The target is a DUF1934 domain-containing protein from Veillonella.

Target sequence: MEQIKRKDETLYIGSDWSRVYEIKGMDLKDATAICKFRDTNDTLLIEAECTIQDNRIYLTVKSALSLKIPRGVKQGKYDIFLIGNTYTYKIMMGSITFIPDVSMH

Starting antibody Fv, numbered sequentially along each chain: VH: QVQLQQSGAELSKPGASVKMSCKASGYSFAYFDMHWIKQRPGQGLEWIGYINAYDGDTEYNQNFKDKATLTADKSSSTAYMELSSLTSEDSAVYYCARSEQGFDYWGQGTTLTVSS VL: DIQLTQSPSSLAVSAGDNVTMSCKSSQSLSKEFVVTELGAWYQQKPGQSPKLLIYWNEVRYSGVPDRFTGSGSGTDFTLTISRVQVEDLAIYYCHQDDDGSTFGGGTKLEIK

The predicted pose of the binder on its target:
Amino acid sequence: MEQIKRKDETLYIGSDWSRVYEIKGMDLKDATAICKFRDTNDTLLIEAECTIQDNRIYLTVKSALSLKIPRGVKQGKYDIFLIGNTYTYKIMMGSITFIPDVSMH
Amino acid sequence: QVQLQQSGAELSKPGASVKMSCKASGYSFAYFDMHWIKQRPGQGLEWIGYINAYDGDTEYNQNFKDKATLTADKSSSTAYMELSSLTSEDSAVYYCARSEQGFDYWGQGTTLTVSS
Amino acid sequence: DIQLTQSPSSLAVSAGDNVTMSCKSSQSLSKEFVVTELGAWYQQKPGQSPKLLIYWNEVRYSGVPDRFTGSGSGTDFTLTISRVQVEDLAIYYCHQDDDGSTFGGGTKLEIK
């Protein structure tokens, strides 16, 4: 396994957040994906909903889930793990900026 | 209804600077990145850069780093692009575009003509 | 940054024909496995701004007719237009932001 993809992200609290990534070179049958968001002190904030179809990983943070991020938290980090029967790989990581909502809903 | 309204056509001389605007309506301006795209007459699309409308953070295509400056004003829901040291190669239509999944809304474009 | 090579550069077809255009990245695939973001397609009719047709390689944007179909893998992807209509006269651009943000050179579609 050669390299972890690094991509910095922005999440707008109170809005839906969705990403899709395609994995080449690995069979994703029976695999699961995990995407966790932490603050700069490594405290878990939220976990994205992850589904796998064929060779693609779909990540979603619905607006209601993003509202659970404490309003004082403006910076964090995330990673994505791919977990199969015989392996666990970190496939992505990055920093994430949390933009607070104005409507406070 | 989401709308991006760009400022009118510009006629400039070589060596000058120009600042054009992109006013957003129908959505929360600070919640989406604003991108800028160049299209010279009869040519394709070239990405210039984006600005995070909430905090003003920017990223540029390396080819435009010394050419374009992006700013945004949250209170007026307006993004700006300034082009400096103009040459005839800067004659083009410039689009602003909102980013969500892809560039889902585009402005109508601002035509810049640089002539001696 | 990934360069996108779009082909063909132009097409002239009759109404009712099916057409396919492709977008191929400069990205090397010599790694054991690769994580990629998916691409998009835009339509630009004469005198108009571009419009989003397809994102995530295959998902039609709201209001796009089902005769527009995206397919492909990673940053190598295609647009198919079935039963081409006169109003489909446009230049079509692919786009990727997996590494940088780049557009393909365009495919001009003419209807005869």
């Amino acid at each position: 396994m050669e390299q972890i993809k690094r991509k910095d992200e922005t999440l707008y609290i109170g809005s839906d957040w969705s990403r899709v990534y395609e994995i080449k070179g690995m069979d994703l049958k029976d695999a699961t994906a995990i995407c966790k968001f932490r603050d700069t002190n490594d405290t878990l904030l939220i976990e994205a909903e992850c589904t796998i179809q064929d060779n693609r990983i779909y990540l979603t943070v619905k607006s209601a889930l993003s509202l659970k991020i404490p309003r004082g938290v403006k910076q964090g980090k995330y990673d994505i793990f791919l977990i199969g029967n015989t392996y666990t790989y970190k496939i992505m990581m990055g920093s994430i900026t949390f933009i607070p909502d104005v409507s406070m809903h | 209804q989401v709308q991006l309204q760009q400022s009118g056509a510009e006629l400039s001389k070589p060596g000058a600077s120009v600042k054009m605007s992109c006013k957003a309506s129908g959505y929360s301006f600070a919640y989406f990145d604003m991108h800028w795209i160049k299209q010279r007459p009869g040519q394709g699309l070239e990405w210039i850069g984006y600005i995070n409308a909430y905090d003003g953070d920017t990223e540029y295509n390396q080819n435009f780093k010394d050419k374009a400056t992006l700013t945004a004003d949250k209170s007026s829901s307006t993004a700006y692009m300034e082009l400096s040291s103009l040459t005839s190669e800067d004659s083009a239509v410039y689009y602003c575009a909102r980013s969500e999944q892809g560039f889902d809304y585009w402005g109508q474009g601002t035509t810049l003509t640089v002539s001696s | 940054d990934i360069q996108l090579t779009q082909s063909p550069s132009s097409l002239a077809v009759s109404a009712g024909d099916n057409v396919t255009m492709s977008c191929k990245s400069s990205q090397s695939l010599s790694k054991e496995f690769v994580v990629t973001e998916l691409g998009a397609w835009y339509q630009q009719k004469p005198g108009q701004s571009p419009k989003l047709l397809i994102y995530w390689n295959e998902v039609r944007y709201s209001g796009v007719p089902d005769r527009f179909t995206g397919s492909g893998s990673g940053t190598d992807f295609t647009l198919t237009i079935s039963r081409v209509q006169v109003e489909d006269l446009a230049i079509y651009y692919c786009h990727q932001d997996d590494d940088g943000s780049t557009f393909g050179g365009g495919t001009k579609l003419e209807i005869k």

Every structure and binding outcome here is a computational prediction, not an assay result.

## Design 1

Changing heavy tyrosine 31 to phenylalanine in CDR-H1 leaves predicted binding about the same. The tyrosine packs against target Tyr12 and Asp101 and hydrogen bonds to the Val102 backbone. Phenylalanine loses that bond and rests on Tyr12 and Ile99, so the hydroxyl seems dispensable. The starting antibody remains the current lead.

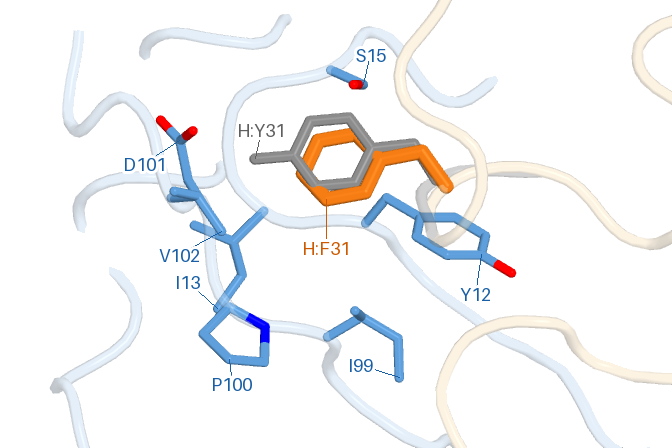
Heavy tyrosine 31 (old, gray) to phenylalanine (new, orange), with target Tyr12, Ile99, Asp101 and Val102 in blue. Each close-up shows one of several predicted models, with close polar atoms joined by dashes; only those that persist from model to model count as bonds in the text.

## Design 2

Heavy alanine 30 to threonine and heavy glutamine 101 to asparagine make no real difference to predicted binding. Position 30 only grazes the target either way. In CDR-H3, the shorter asparagine loses glutamine's hydrogen bond to the target Ser18 backbone, apparently at little cost. Neither edit is kept.

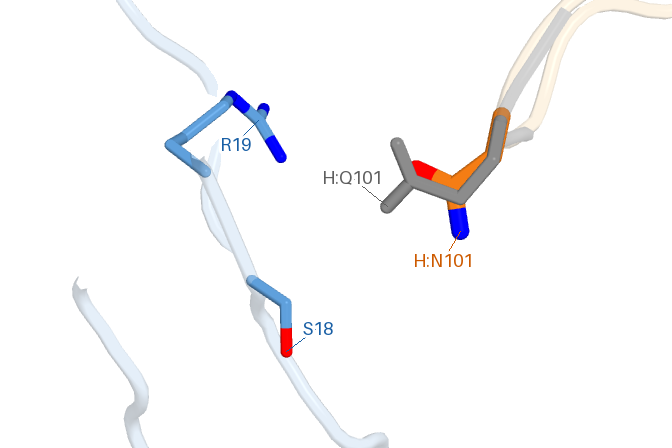
Heavy glutamine 101 to asparagine, beside target Ser18 and Arg19.

## Design 3

With heavy tyrosine 31 to phenylalanine and light leucine 38 to glycine, predicted binding is far weaker. No reliable pose emerges, and the pair is dropped. Since the phenylalanine is harmless alone, suspicion falls on the glycine. Light Leu38 lies against target Val20, Glu22 and Arg56, and removing its side chain probably both strips that packing and loosens CDR-L1.

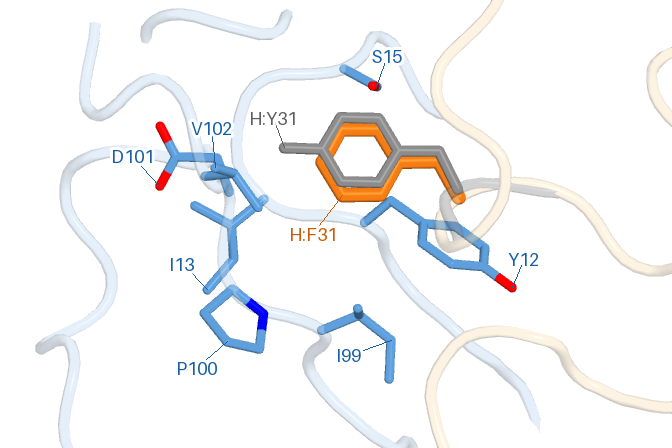
Heavy tyrosine 31 to phenylalanine, overlaid on the earlier pose near target Tyr12 and Asp101.

## Design 4

Heavy tyrosine 31 to arginine gives stronger predicted binding. Arginine keeps the packing on target Tyr12 and Asp101, and trades the Val102 bond for hydrogen bonds to Ser15 and the Ile13 backbone, plus a salt bridge to Asp101. A long, positive side chain with several donors seems well matched to this polar, acidic spot. This becomes the current lead.

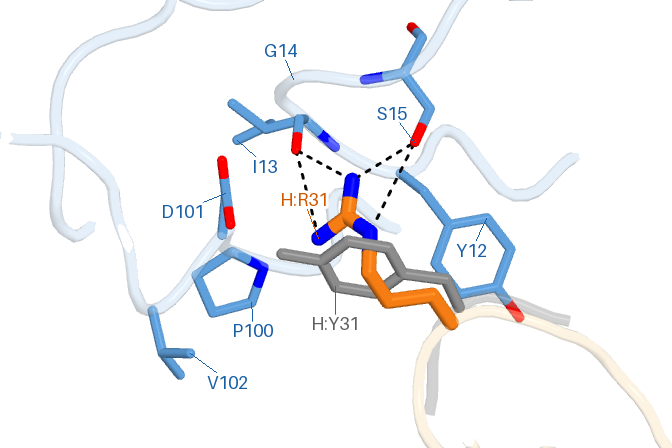
Heavy tyrosine 31 to arginine, among target Tyr12, Ile13, Ser15 and Asp101.

## Design 5

Combining heavy tyrosine 54 to methionine with light threonine 36 to aspartate makes predicted binding far weaker. The complex cannot be modelled with confidence, so both are discarded. In the current lead, heavy Tyr54 covers target Ile99 and Pro100, while light Thr36 pairs backbone to backbone with target Glu22. Aspartate favors strand geometry less than threonine and could repel Glu22, though losing the ring may also contribute.

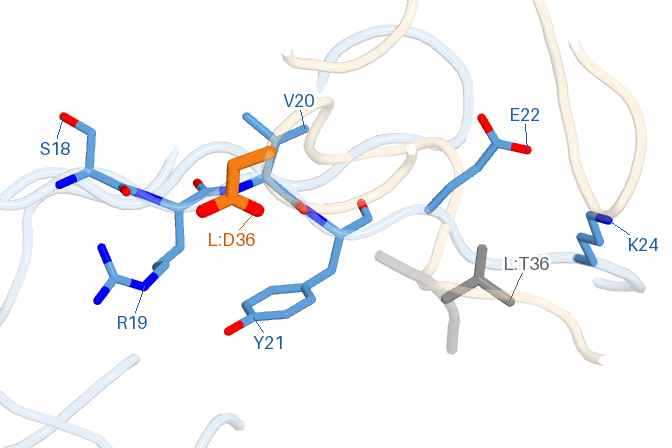
Light threonine 36 to aspartate, overlaid on the earlier pose beside target Tyr21 and Glu22.

## Design 6

Predicted binding holds steady when light phenylalanine 33 goes to tyrosine. This CDR-L1 ring stays against target Gly25, Met26 and Ile91 and gains Tyr89, but loses Met1 and a backbone hydrogen bond to Gln3. It looks like an even exchange, and the current lead stands.

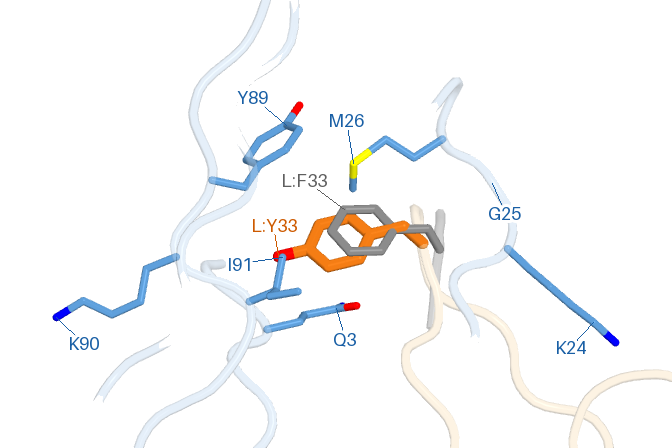
Light phenylalanine 33 to tyrosine, near target Met26, Tyr89 and Ile91.

## Design 7

Heavy arginine 31 to histidine, light lysine 31 to histidine and light glutamate 37 to valine leave predicted binding roughly level. Heavy His31 keeps the packing and the bond to target Ser15, and bonds to the Pro100 backbone, but lacks the Asp101 salt bridge. Light His31 lets go of target Gln3. Light Val37 gives up the salt bridge to target Lys7, instead pairing with the Val20 backbone and packing nearby as the pose shifts. Gains may offset losses; nothing carries forward.

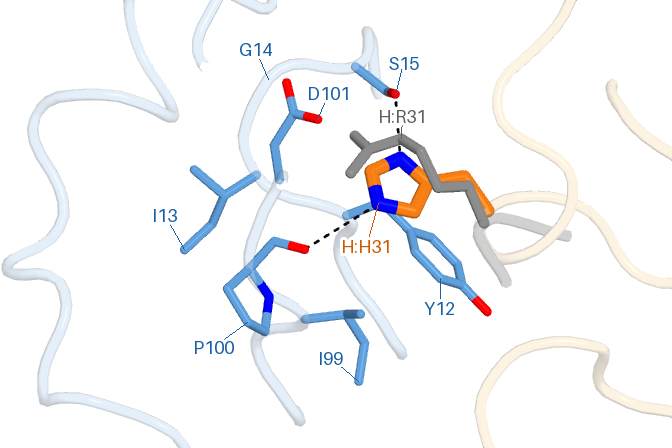
Heavy arginine 31 to histidine, with target Tyr12, Ser15, Pro100 and Asp101.

## Design 8

Heavy arginine 31 to histidine, now with light phenylalanine 33 to threonine, again leaves predicted binding little changed. Histidine still touches target Tyr12, Ser15 and Asp101. Threonine loses the ring's packing, but the pose shifts: light Thr33 takes over from light Val34 in pairing with the target Lys24 backbone, and light Glu32 forms a salt bridge with target Lys5. CDR-L1 seems able to compensate by sliding. The current lead stays.

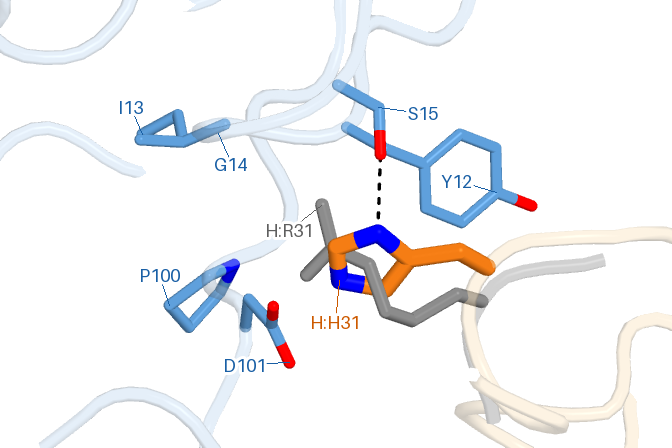
Heavy arginine 31 to histidine, facing target Tyr12, Ser15 and Asp101.

## Design 9

Heavy asparagine 52 to arginine plus light aspartate 97 to glutamine makes predicted binding far stronger. In CDR-H2, asparagine hardly reaches the target, whereas arginine packs against and hydrogen bonds to both Thr10 and Thr97. Light position 97 only brushes target Lys7 before and after. The arginine's reach is the likelier explanation, although it is not tested alone. Both edits enter the current lead.

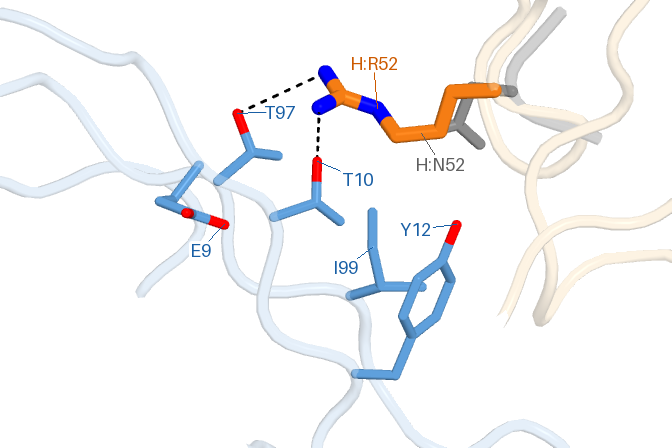
Heavy asparagine 52 to arginine, beside target Thr10 and Thr97.

## Design 10

Predicted binding is stronger with heavy alanine 30 to threonine, light leucine 29 to serine and light valine 34 to glutamine. Heavy position 30 stays marginal, and light position 29 makes no lasting contact. Light Gln34 keeps the backbone pairing with target Lys24 and adds packing against it, plausibly through its greater length. Light Val35 gains a backbone hydrogen bond to target Lys5, while a few contacts elsewhere disappear. Credit cannot be divided, and all three edits join the current lead.

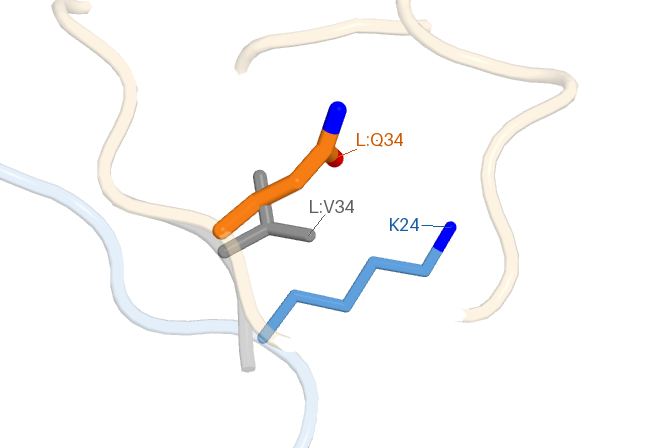
Light valine 34 to glutamine, alongside target Lys24.

## Design 11

Heavy aspartate 33 to glutamate, light glutamine 34 to glutamate and light glutamate 37 to threonine have no clear effect on predicted binding. Heavy Glu33 loses a hydrogen bond to target Tyr12. Light Glu34 keeps only its backbone pairing with target Lys24, and light Thr37 keeps Tyr21 but loses the Lys7 salt bridge. Light Asp98 gains a backbone bond to target Lys7, though the contacts do not fully explain this tolerance. The edits are set aside.

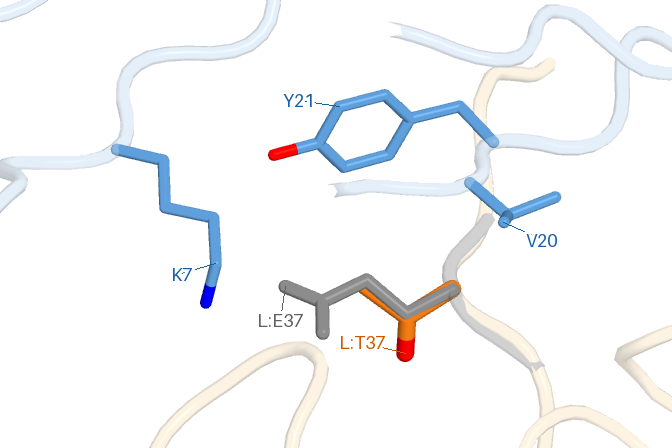
Light glutamate 37 to threonine, near target Lys7 and Tyr21.

## Design 12

Heavy threonine 30 to asparagine, heavy arginine 31 to glycine and heavy tyrosine 54 to histidine yield weaker predicted binding. Position 30 remains peripheral, and heavy His54 still covers target Ile99 and Pro100. Glycine, however, forfeits the arginine's packing and its hydrogen bonds to target Ser15 and the Tyr12, Ile13 and Pro100 backbones. That is the probable cause, and the current lead is retained.

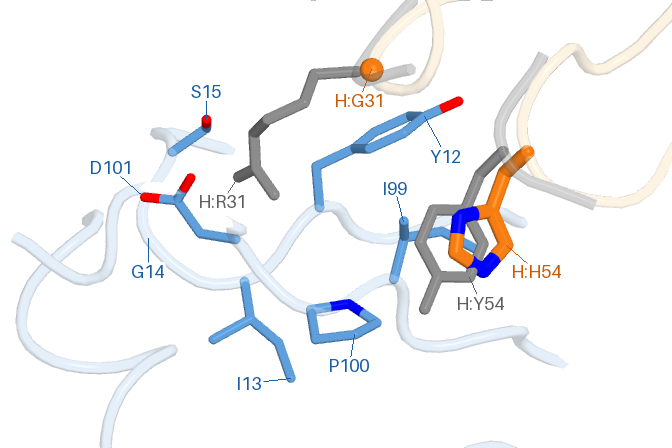
Heavy arginine 31 to glycine and heavy tyrosine 54 to histidine, with target Tyr12, Ser15, Ile99 and Pro100.

## Design 13

After heavy threonine 30 to aspartate, heavy phenylalanine 32 to tyrosine and light phenylalanine 33 to arginine, predicted binding is much as before. Both heavy positions only skim the target. Light Arg33 keeps target Met26, swaps Ile91 for Tyr89 and pairs with the Lys24 backbone, further suggesting that a ring is optional here. None is adopted.

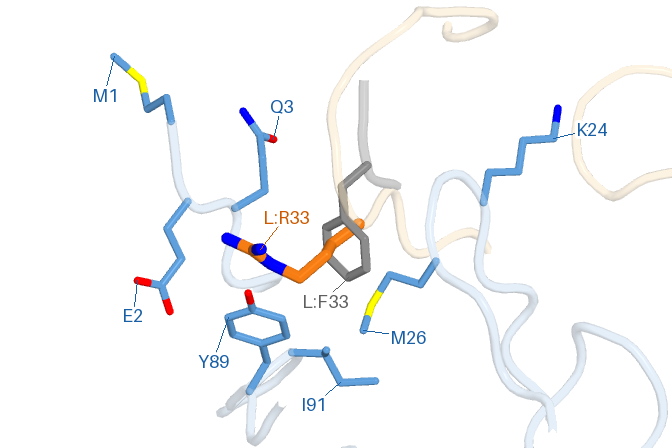
Light phenylalanine 33 to arginine, near target Lys24, Met26 and Tyr89.

## Design 14

Taking heavy arginine 52 to asparagine and light aspartate 98 to tyrosine leaves predicted binding far weaker. The reversion removes the hydrogen bonds to target Thr10 and Thr97. In CDR-L3, tyrosine replaces the salt bridge to target Lys5 with packing and a backbone bond, while light Val35 loses its hold on that lysine. Both changes plausibly hurt, and neither is kept.

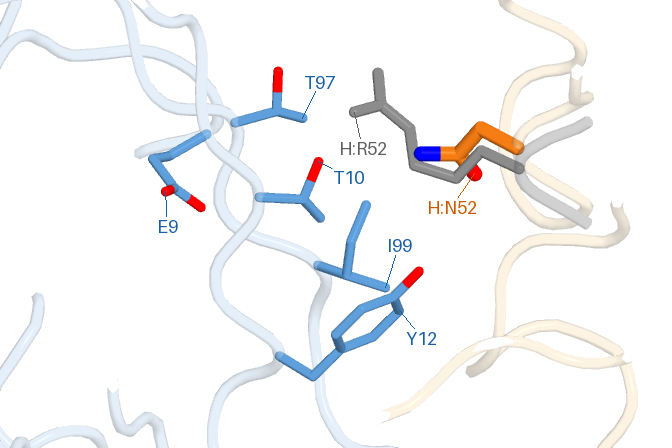
Heavy arginine 52 to asparagine, opposite target Thr10, Tyr12 and Thr97.

## Design 15

Heavy tyrosine 54 to phenylalanine leaves predicted binding essentially unchanged. Either ring sits on target Ile99 and Pro100, so this nonpolar patch appears to need the flat surface and not the hydroxyl. The current lead keeps its tyrosine.

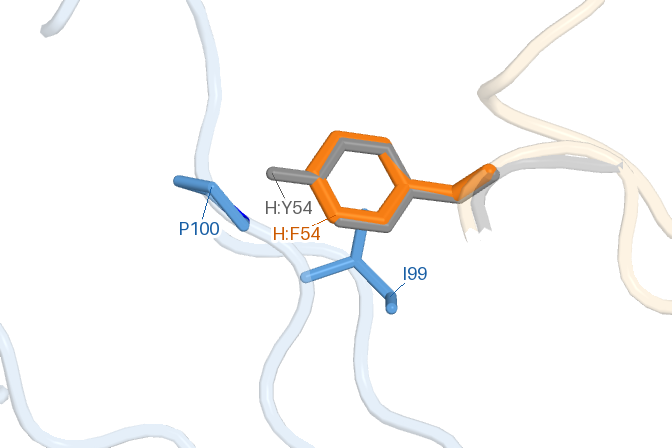
Heavy tyrosine 54 to phenylalanine, against target Ile99 and Pro100.

## Design 16

Light lysine 31 to glutamate with light valine 35 to methionine produces similar predicted binding. Light position 31 loses only a glancing touch on target Lys24. Methionine keeps valine's contacts with target Lys5, Tyr21, Ile23 and Met92 and also reaches Ile91. This largely hydrophobic site seems to accept extra length without rewarding it, and the current lead is unchanged.

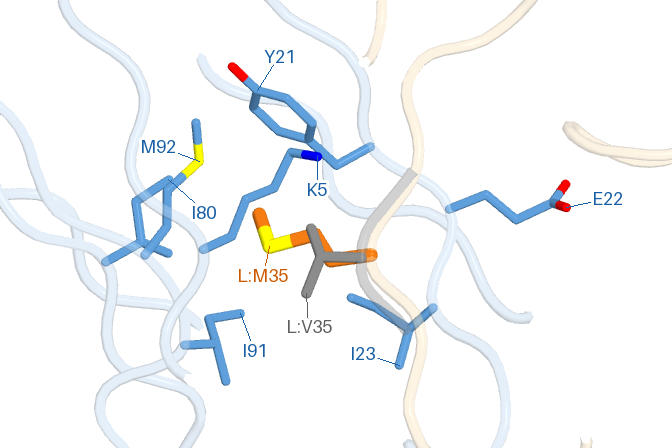
Light valine 35 to methionine, among target Tyr21, Ile23, Ile91 and Met92.

## Design 17

When light leucine 38 goes to arginine and light aspartate 98 to tryptophan, predicted binding is far weaker. Light Arg38 gains a salt bridge to target Glu22, but loses Val20 and puts positive charge beside Arg56. Light Trp98 abandons the salt bridge to target Lys5 and packs on Lys5, Tyr21 and Met92. Light Val35 loses Lys5 and Met92, suggesting that the ring displaces it. Both edits are dropped.

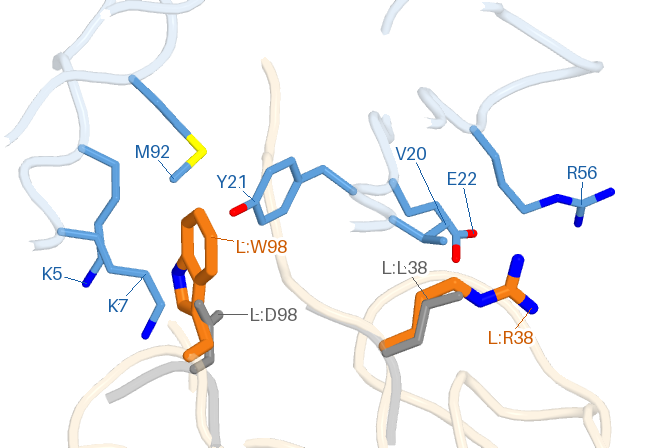
Light leucine 38 to arginine and light aspartate 98 to tryptophan, with target Lys5, Tyr21, Glu22 and Arg56.

## Design 18

Light serine 28 to glutamine, light asparagine 57 to tyrosine and light aspartate 98 to tryptophan result in weaker predicted binding. The first two positions make at most faint contact. Tryptophan again loses the salt bridge to target Lys5 and appears to crowd out light Val35, making it the likely culprit. The milder drop suggests that light Arg38 adds its own penalty in design 17. These edits are not kept.

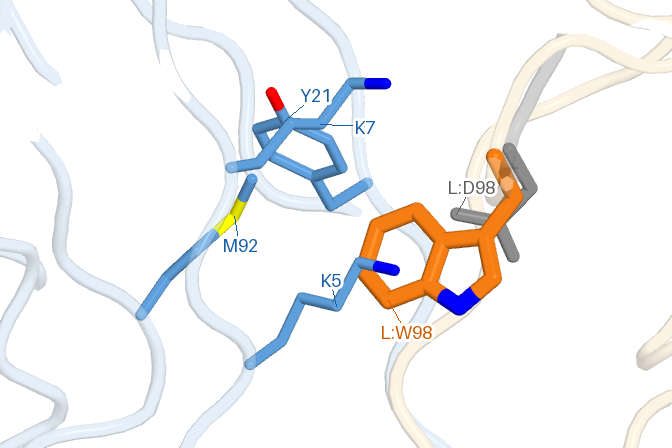
Light aspartate 98 to tryptophan, near target Lys5, Lys7, Tyr21 and Met92.

## What this target wants

Design 10 is the best overall, with a confidently modelled interface and far stronger predicted binding than the start. It carries heavy Thr30, Arg31 and Arg52, and light Ser29, Gln34 and Gln97.

Final sequence: VH: QVQLQQSGAELSKPGASVKMSCKASGYSFTRFDMHWIKQRPGQGLEWIGYIRAYDGDTEYNQNFKDKATLTADKSSSTAYMELSSLTSEDSAVYYCARSEQGFDYWGQGTTLTVSS VL: DIQLTQSPSSLAVSAGDNVTMSCKSSQSSSKEFQVTELGAWYQQKPGQSPKLLIYWNEVRYSGVPDRFTGSGSGTDFTLTISRVQVEDLAIYYCHQQDDGSTFGGGTKLEIK

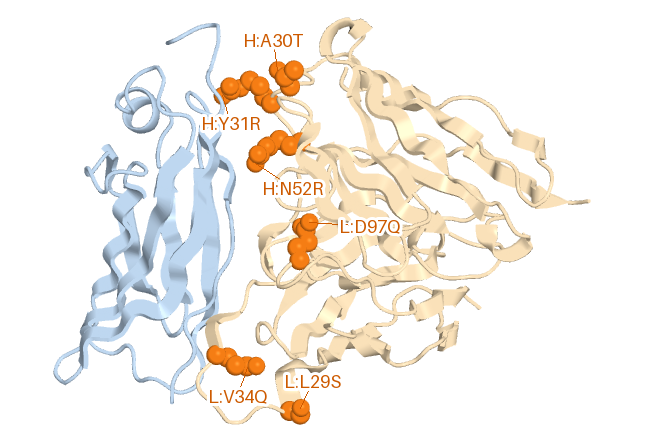
The final complex, with the target pale blue, the antibody pale orange and the changed side chains as orange spheres.

On the heavy chain, the predictions favor long hydrogen bond donors: Arg31 facing target Tyr12, Ser15 and Asp101, and Arg52 reaching Thr10 and Thr97. Histidine at heavy 31 is tolerated alongside other edits. Heavy 54 suits a ring over target Ile99 and Pro100.

On the light chain, they favor Gln34 and Thr36 pairing with the backbone of target Lys24 and Glu22, a modest hydrophobic side chain at 35, leucine at 38, and aspartate at 98 against target Lys5. Light Trp56 packs on target Ser18 to Val20 and light Glu58 forms a salt bridge with target Arg56, though neither is varied. Light 31, 33 and 37 are more permissive.

The predictions argue against glycine at heavy 31, glycine or arginine at light 38, bulky aromatics at light 98, and light Asp36 paired with heavy Met54. All of these appear only in combined edits, so the blame on any single one is an inference.